Client: The target is an HTH iclR-type domain-containing protein from a Gammaproteobacteria bacterium.

Target sequence: MSINEMNKKYNSIEKCLYILSCFSTENSSMSLDEISEKTNFNITTTYRNLQTLIDFGYISRRMDRKYCIGPSFVYLSAVANKDLELSQV

Starting binder: MSEEYKKVYEDYMKKHPEREEILKNLAKLLTAYGGIPEDNLEGIRIAQGHIIYDLIKYAEEENQ

Modelled complex:
Amino acid sequence: MSINEMNKKYNSIEKCLYILSCFSTENSSMSLDEISEKTNFNITTTYRNLQTLIDFGYISRRMDRKYCIGPSFVYLSAVANKDLELSQV
Amino acid sequence: MSEEYKKVYEDYMKKHPEREEILKNLAKLLTAYGGIPEDNLEGIRIAQGHIIYDLIKYAEEENQ
Repeated sequence: MSINEMNKKYNSIEKCLYILSCFSTENSSMSLDEISEKTNFNITTTYRNLQTLIDFGYISRRMDRKYCIGPSFVYLSAVANKDLELSQV
Repeated sequence: MSEEYKKVYEDYMKKHPEREEILKNLAKLLTAYGGIPEDNLEGIRIAQGHIIYDLIKYAEEENQ
């Protein structure tokens, strides 16, 4: 599979991951415009990928219309820790 | 379960080594917001793989 075909197949996945990578404890909430500028994705693309992330709970939209990291990150930690001791008896 | 997600992470990084920085930042989020200890590398990789798996499956279902 060529790199071009792989990029085409995973384009929206990479955009979602790139949006997540813009967040940090130092930059914990951002508007749609700020995310669009930081990623260089246009507003429509940014909005669509944010909706996907919101559907999974990886991003939450606050009442002031800014976006922040969502509750699914806490869930993933619980799942990862639970499975850490899964050597079967 | 956790082995499946760890494999998803490993397969993604094998195909996309240029994306190391994105996943490194994702690991920081998992530690800061998820509470996975920084030295729990296996737990971090499992969680990274889970996120990638969700996004892959979503994209495949939307393209059907």

Consultant: All the structures and outcomes we discuss are computed, and none is measured.

Client: What does R19->L + Y58->K do to the binder?

Consultant: It is predicted to bind better and becomes the current lead. Loop residue L19 still touches target E14 but gives up the salt bridge, while K58 in helix 3 keeps tyrosine's contacts with target T52 and F56. Binder Y12 and L23 also reach target I13 and L17, respectively. That extra hydrophobic contact may help, but neither swap can take sole credit.

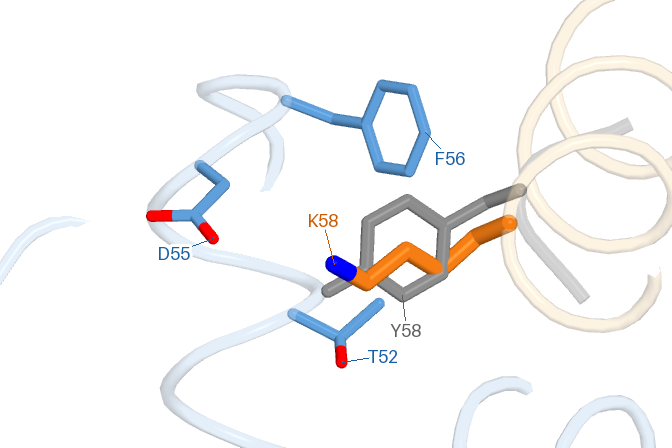
Y58->K beside target T52, D55 and F56, with the old side chain gray, the new one orange and target residues blue. Throughout, dashed lines are the polar contacts of just the one model drawn; the text goes by what most predictions agree on, which may be fewer bonds.

Client: And I51->V + L55->W, both in helix 3?

Consultant: A large predicted loss. Binder L55 sits among target I13, C16, L17 and F56. Tryptophan touches more residues there, but binder contacts nearby disappear, and the shorter V51 no longer reaches target L76. The bulky ring may be pushing the helix out of place.

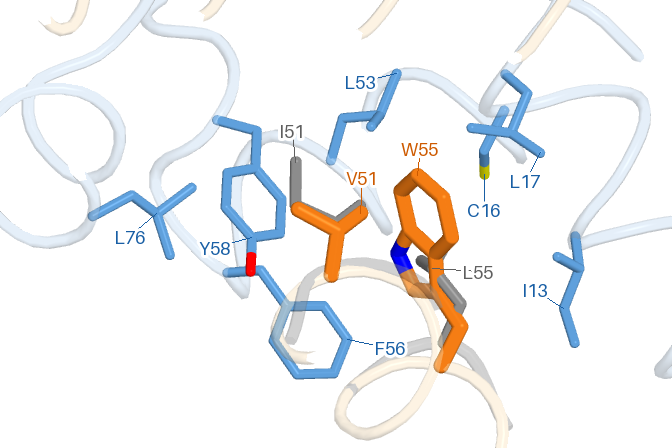
L55->W + I51->V with target I13, C16, L17, L53, F56, Y58 and L76.

Client: What about L55->A + A59->L + E62->D?

Consultant: This is predicted to weaken binding. Of leucine's partners, A55 retains only target I13, which L59 also touches, as alanine did. D62 loses glutamate's salt bridge to target R48. An underfilled hydrophobic patch and the missing charge pair could both contribute.

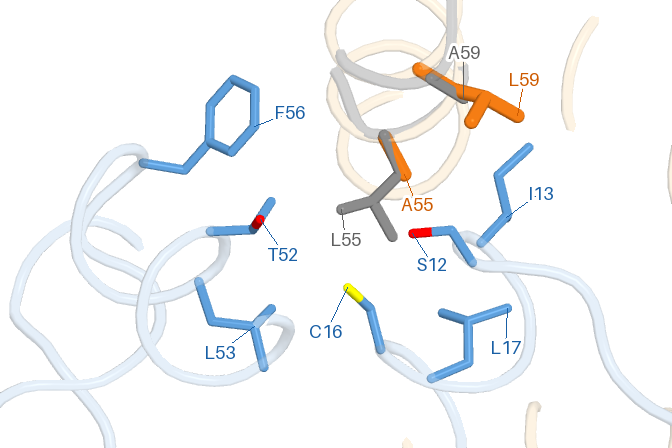
L55->A + A59->L near target I13, C16, L17 and F56.

Client: How does L29->F + D54->V fare?

Consultant: It is predicted to bind far worse. In helix 2, F29 stays against target F23, I69 and F73 but loses L20. In helix 3, valine cannot make aspartate's hydrogen bond to target Y58. Either a poorly fitting ring or that lost bond could be responsible.

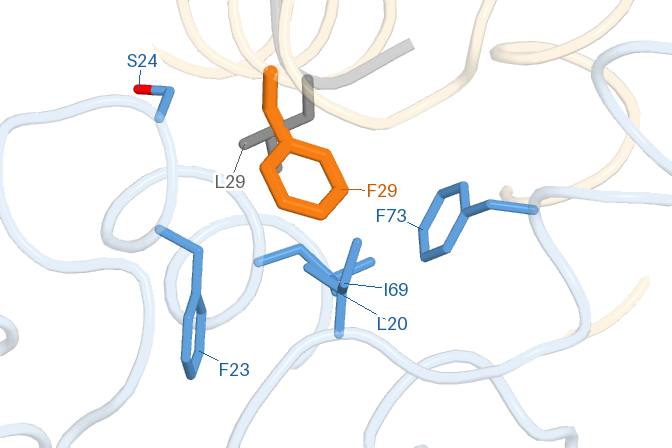
L29->F among target L20, F23, S24, I69 and F73.

Client: And L19->R + I46->L?

Consultant: The pair is predicted to be deleterious. R19 restores the salt bridge to target E14, and L46 in helix 3 moves closer to target D83. However, the contacts that binder Y12 and L23 gained in the first round vanish, so the bridge apparently cannot guarantee a gain.

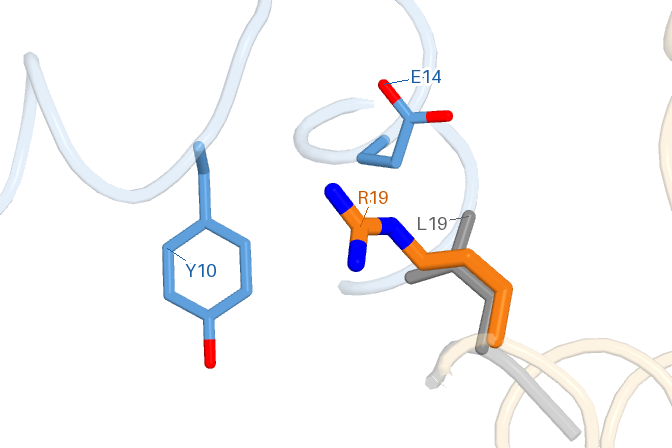
L19->R beside target Y10 and E14.

Client: What comes of I36->T + E62->L?

Consultant: A large predicted loss, with no reliable placement of the binder. In the current lead, loop residue I36 rests against target S77 and A80, and E62 pairs with target R48. Threonine is smaller and more polar, and leucine has no charge, so both interactions may suffer.

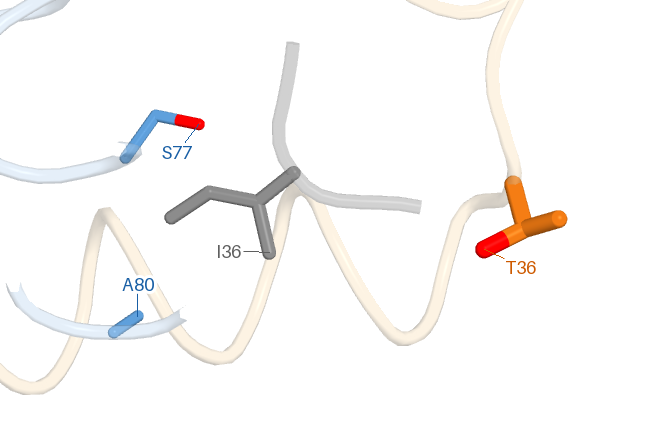
I36->T near target S77 and A80, with the variant laid onto the earlier design's pose.

Client: How about S2->K + N25->R + G43->A?

Consultant: These are predicted to strengthen binding, giving a new current lead. K2 in helix 1 trades a hydrogen bond to target D83 for contact with the like-charged K82. R25 keeps asparagine's contact with target S21, and A43 grazes target A80 and N81. Binder I46 and I51 gain contact with target A80 and F73, respectively. Alanine may steady helix 3, but the contacts offer no clear explanation.

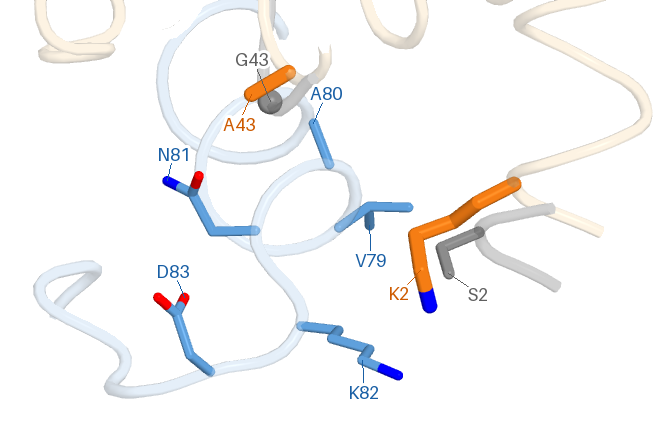
S2->K + G43->A near target V79, A80, N81, K82 and D83.

Client: What happens with Y12->F + L23->V?

Consultant: Binding is predicted to weaken. F12 keeps tyrosine's contacts with target I13 and L17, but the shorter V23 hardly reaches L17, and binder L26 loses target F73. Looser packing along helix 2 is a plausible cause.

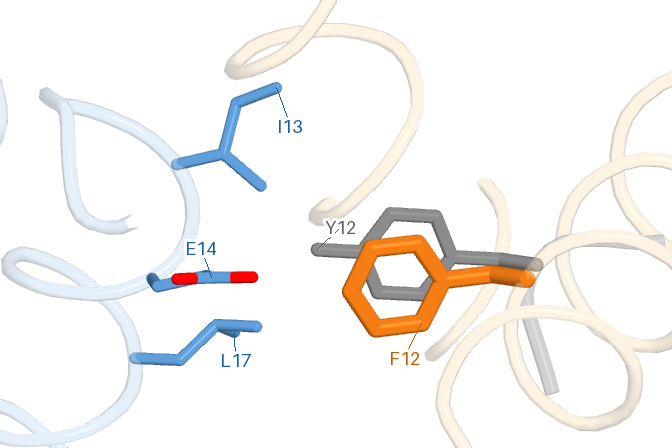
Y12->F beside target I13, E14 and L17.

Client: And K2->D + A32->P?

Consultant: A predicted loss. D2 puts a negative charge near target D83. P32 makes closer contact with target T25, but proline lacks the backbone NH that a helix uses for hydrogen bonding. Repulsion or a distorted helix 2 could explain the result.

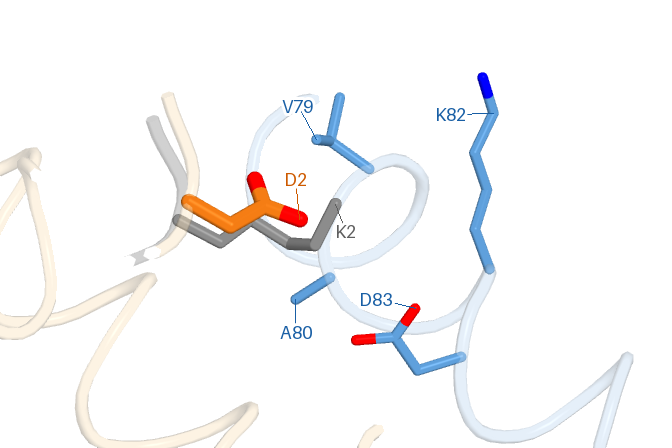
K2->D near target V79, A80, K82 and D83.

Client: Where does Y33->M + N40->G leave us?

Consultant: With a design predicted to bind worse. M33 in helix 2 still meets target I69 but cannot make tyrosine's hydrogen bond to the backbone of target S24. G40 gives up only a faint contact with target N81. The lost bond is the more obvious suspect, though glycine may also loosen the loop.

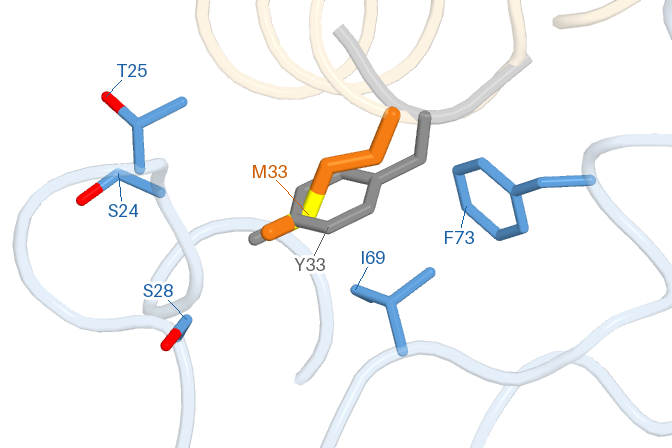
Y33->M with target S24, T25, S28, I69 and F73.

Client: What about G34->D + L55->H?

Consultant: It is predicted to be strongly deleterious, and its bound arrangement is uncertain. In the current lead, the backbone of G34 hydrogen-bonds to target S77, a close approach that aspartate might obstruct. Histidine would put a polar ring into the hydrophobic patch that binder L55 fills.

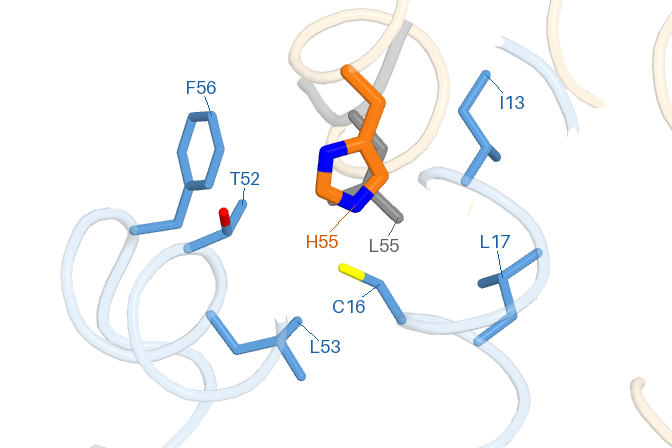
L55->H near target I13, C16, L17 and F56, with the variant laid onto the earlier design's pose.

Client: And K2->V + A32->T + I36->N?

Consultant: Another large predicted loss, again without a trustworthy pose. The original residues lie by target K82, T25 and S77, respectively. As with threonine earlier, a polar replacement for binder I36 accompanies the loss, hinting that this position needs a hydrophobic side chain, though neither swap is tested alone.

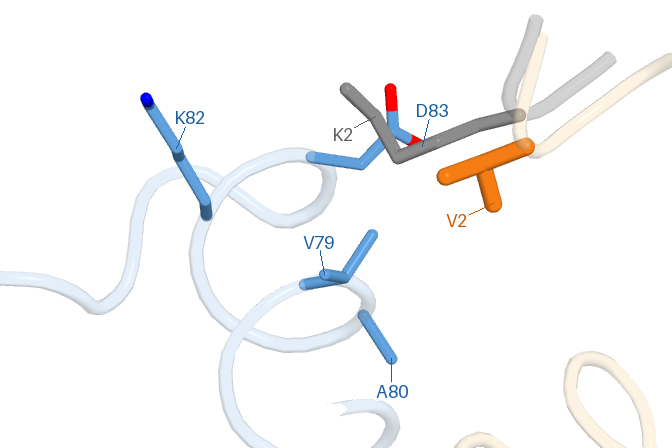
K2->V near target V79, A80, K82 and D83.

Client: How does K2->S + Y9->F + A43->G compare?

Consultant: It is predicted to bind worse. S2 has no lasting target contact, nor does binder position 9 with either ring. G43 stops grazing target N81, and binder I46 loses target A80, although other contacts form. These reversions suggest that K2, A43 or both contribute to the earlier gain.

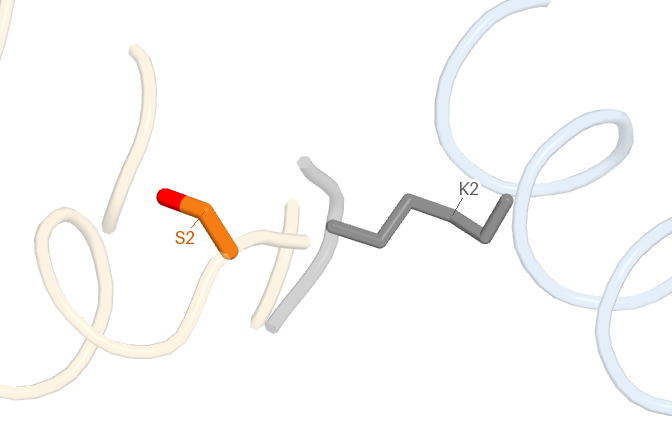
K2->S with the old binder laid onto the new pose and no target residue close enough to draw.

Client: What does A32->Y + I46->A do?

Consultant: It is predicted to be neutral, so the current lead stays. Y32 lies more firmly against target T25, while A46 loses target A80. Either the changes offset each other or neither contact matters much.

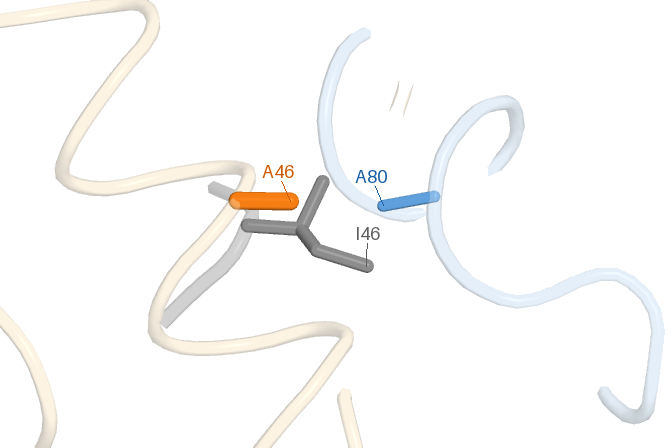
I46->A beside target A80.

Client: And L19->K + L26->I?

Consultant: A predicted gain, and both swaps are carried forward. K19 forms a salt bridge with target E14, while I26 keeps target L20 and exchanges F73 for L17. Binder H50 and I52 also gain target V79 and L17, respectively, though Y12 loses target I13. Arginine makes the same bridge in a round with a predicted loss, so repacking may matter more than charge.

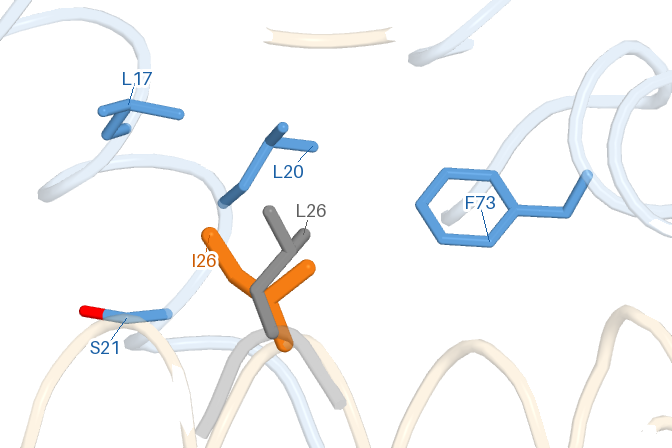
L26->I among target L17, L20, S21 and F73.

Client: What about L30->G + A32->T + E42->A?

Consultant: Binding is predicted to weaken sharply. L30 in helix 2 covers target F73 and L76, whereas glycine only brushes F73 and tends to destabilize helices. Neither T32 nor A42 holds a target contact, and their predecessors offer little or none. That points to the missing leucine, without isolating it.

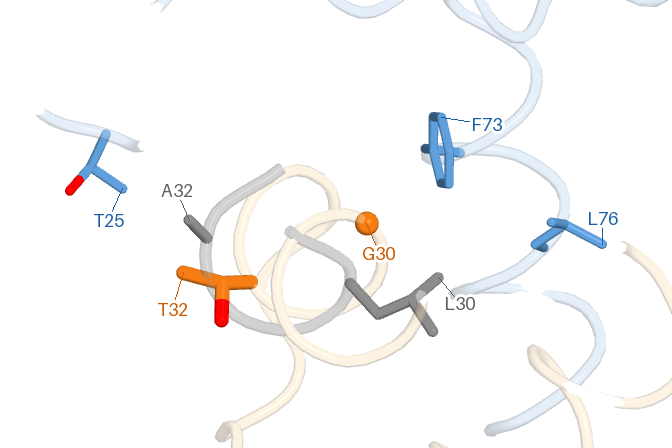
L30->G + A32->T with target T25, F73 and L76.

Client: And I26->M + A47->I?

Consultant: The pair is predicted to bind far worse. M26 keeps target L17 but loses L20. I47 presses against target L76, S77 and A80, while binder L30, I46 and H50 each lose contact in that region. The larger side chain may wedge helix 3 away.

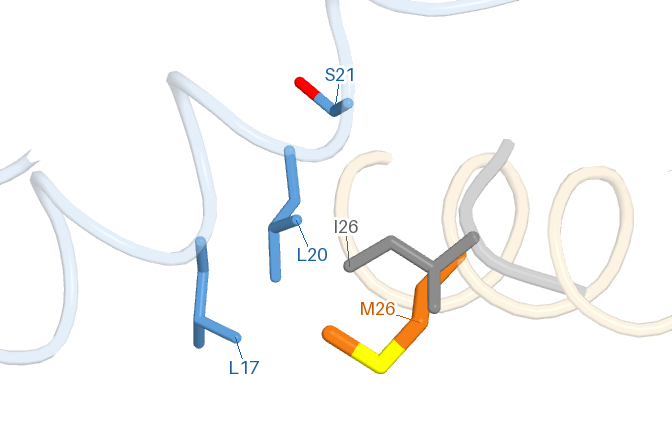
I26->M beside target L17, L20 and S21.

Client: Which design is best overall?

Consultant: The current lead, which is predicted to bind far better than the start and has a confidently modelled interface. It carries S2->K + R19->K + N25->R + L26->I + G43->A + Y58->K.

Its sequence is: MKEEYKKVYEDYMKKHPEKEEILKRIAKLLTAYGGIPEDNLEAIRIAQGHIIYDLIKKAEEENQ

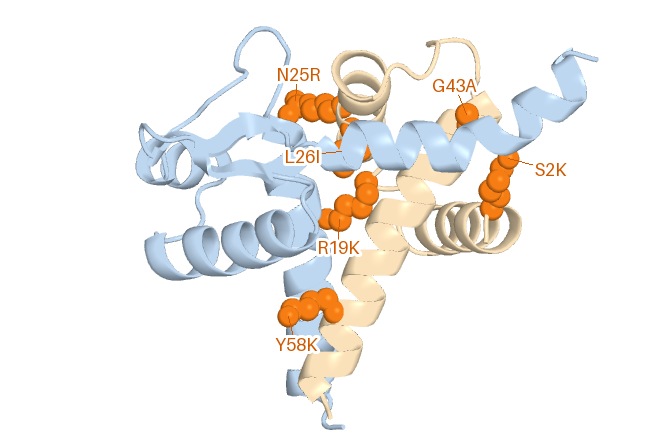
The whole final complex, with the target pale blue, the binder pale orange and side chains that differ from the start as orange spheres.

Client: So what does this target want from a binder?

Consultant: The predictions favor closely fitted aliphatic side chains on helices 2 and 3. Binder L55 fills the patch at target I13, C16, L17 and F56, and I26 meets target L17 and L20. Binder L29, L30 and I51 surround target F73, with I36 against target S77.

They also favor keeping the hydrogen bonds from binder Y33, G34 and D54 to target S24, S77 and Y58, respectively. At the edges, binder K2 and K19 end up paired with target D83 and E14, though a salt bridge alone is a poor guide.

Because the swaps come in groups, the cautions are inferences. On the binder, avoid extra bulk at 29, 47 and 55, smaller side chains at 23, 30, 51 and 55, polar ones at 36 and 55, and proline within helix 2. The predictions favor a snug fit over simply touching more of the target.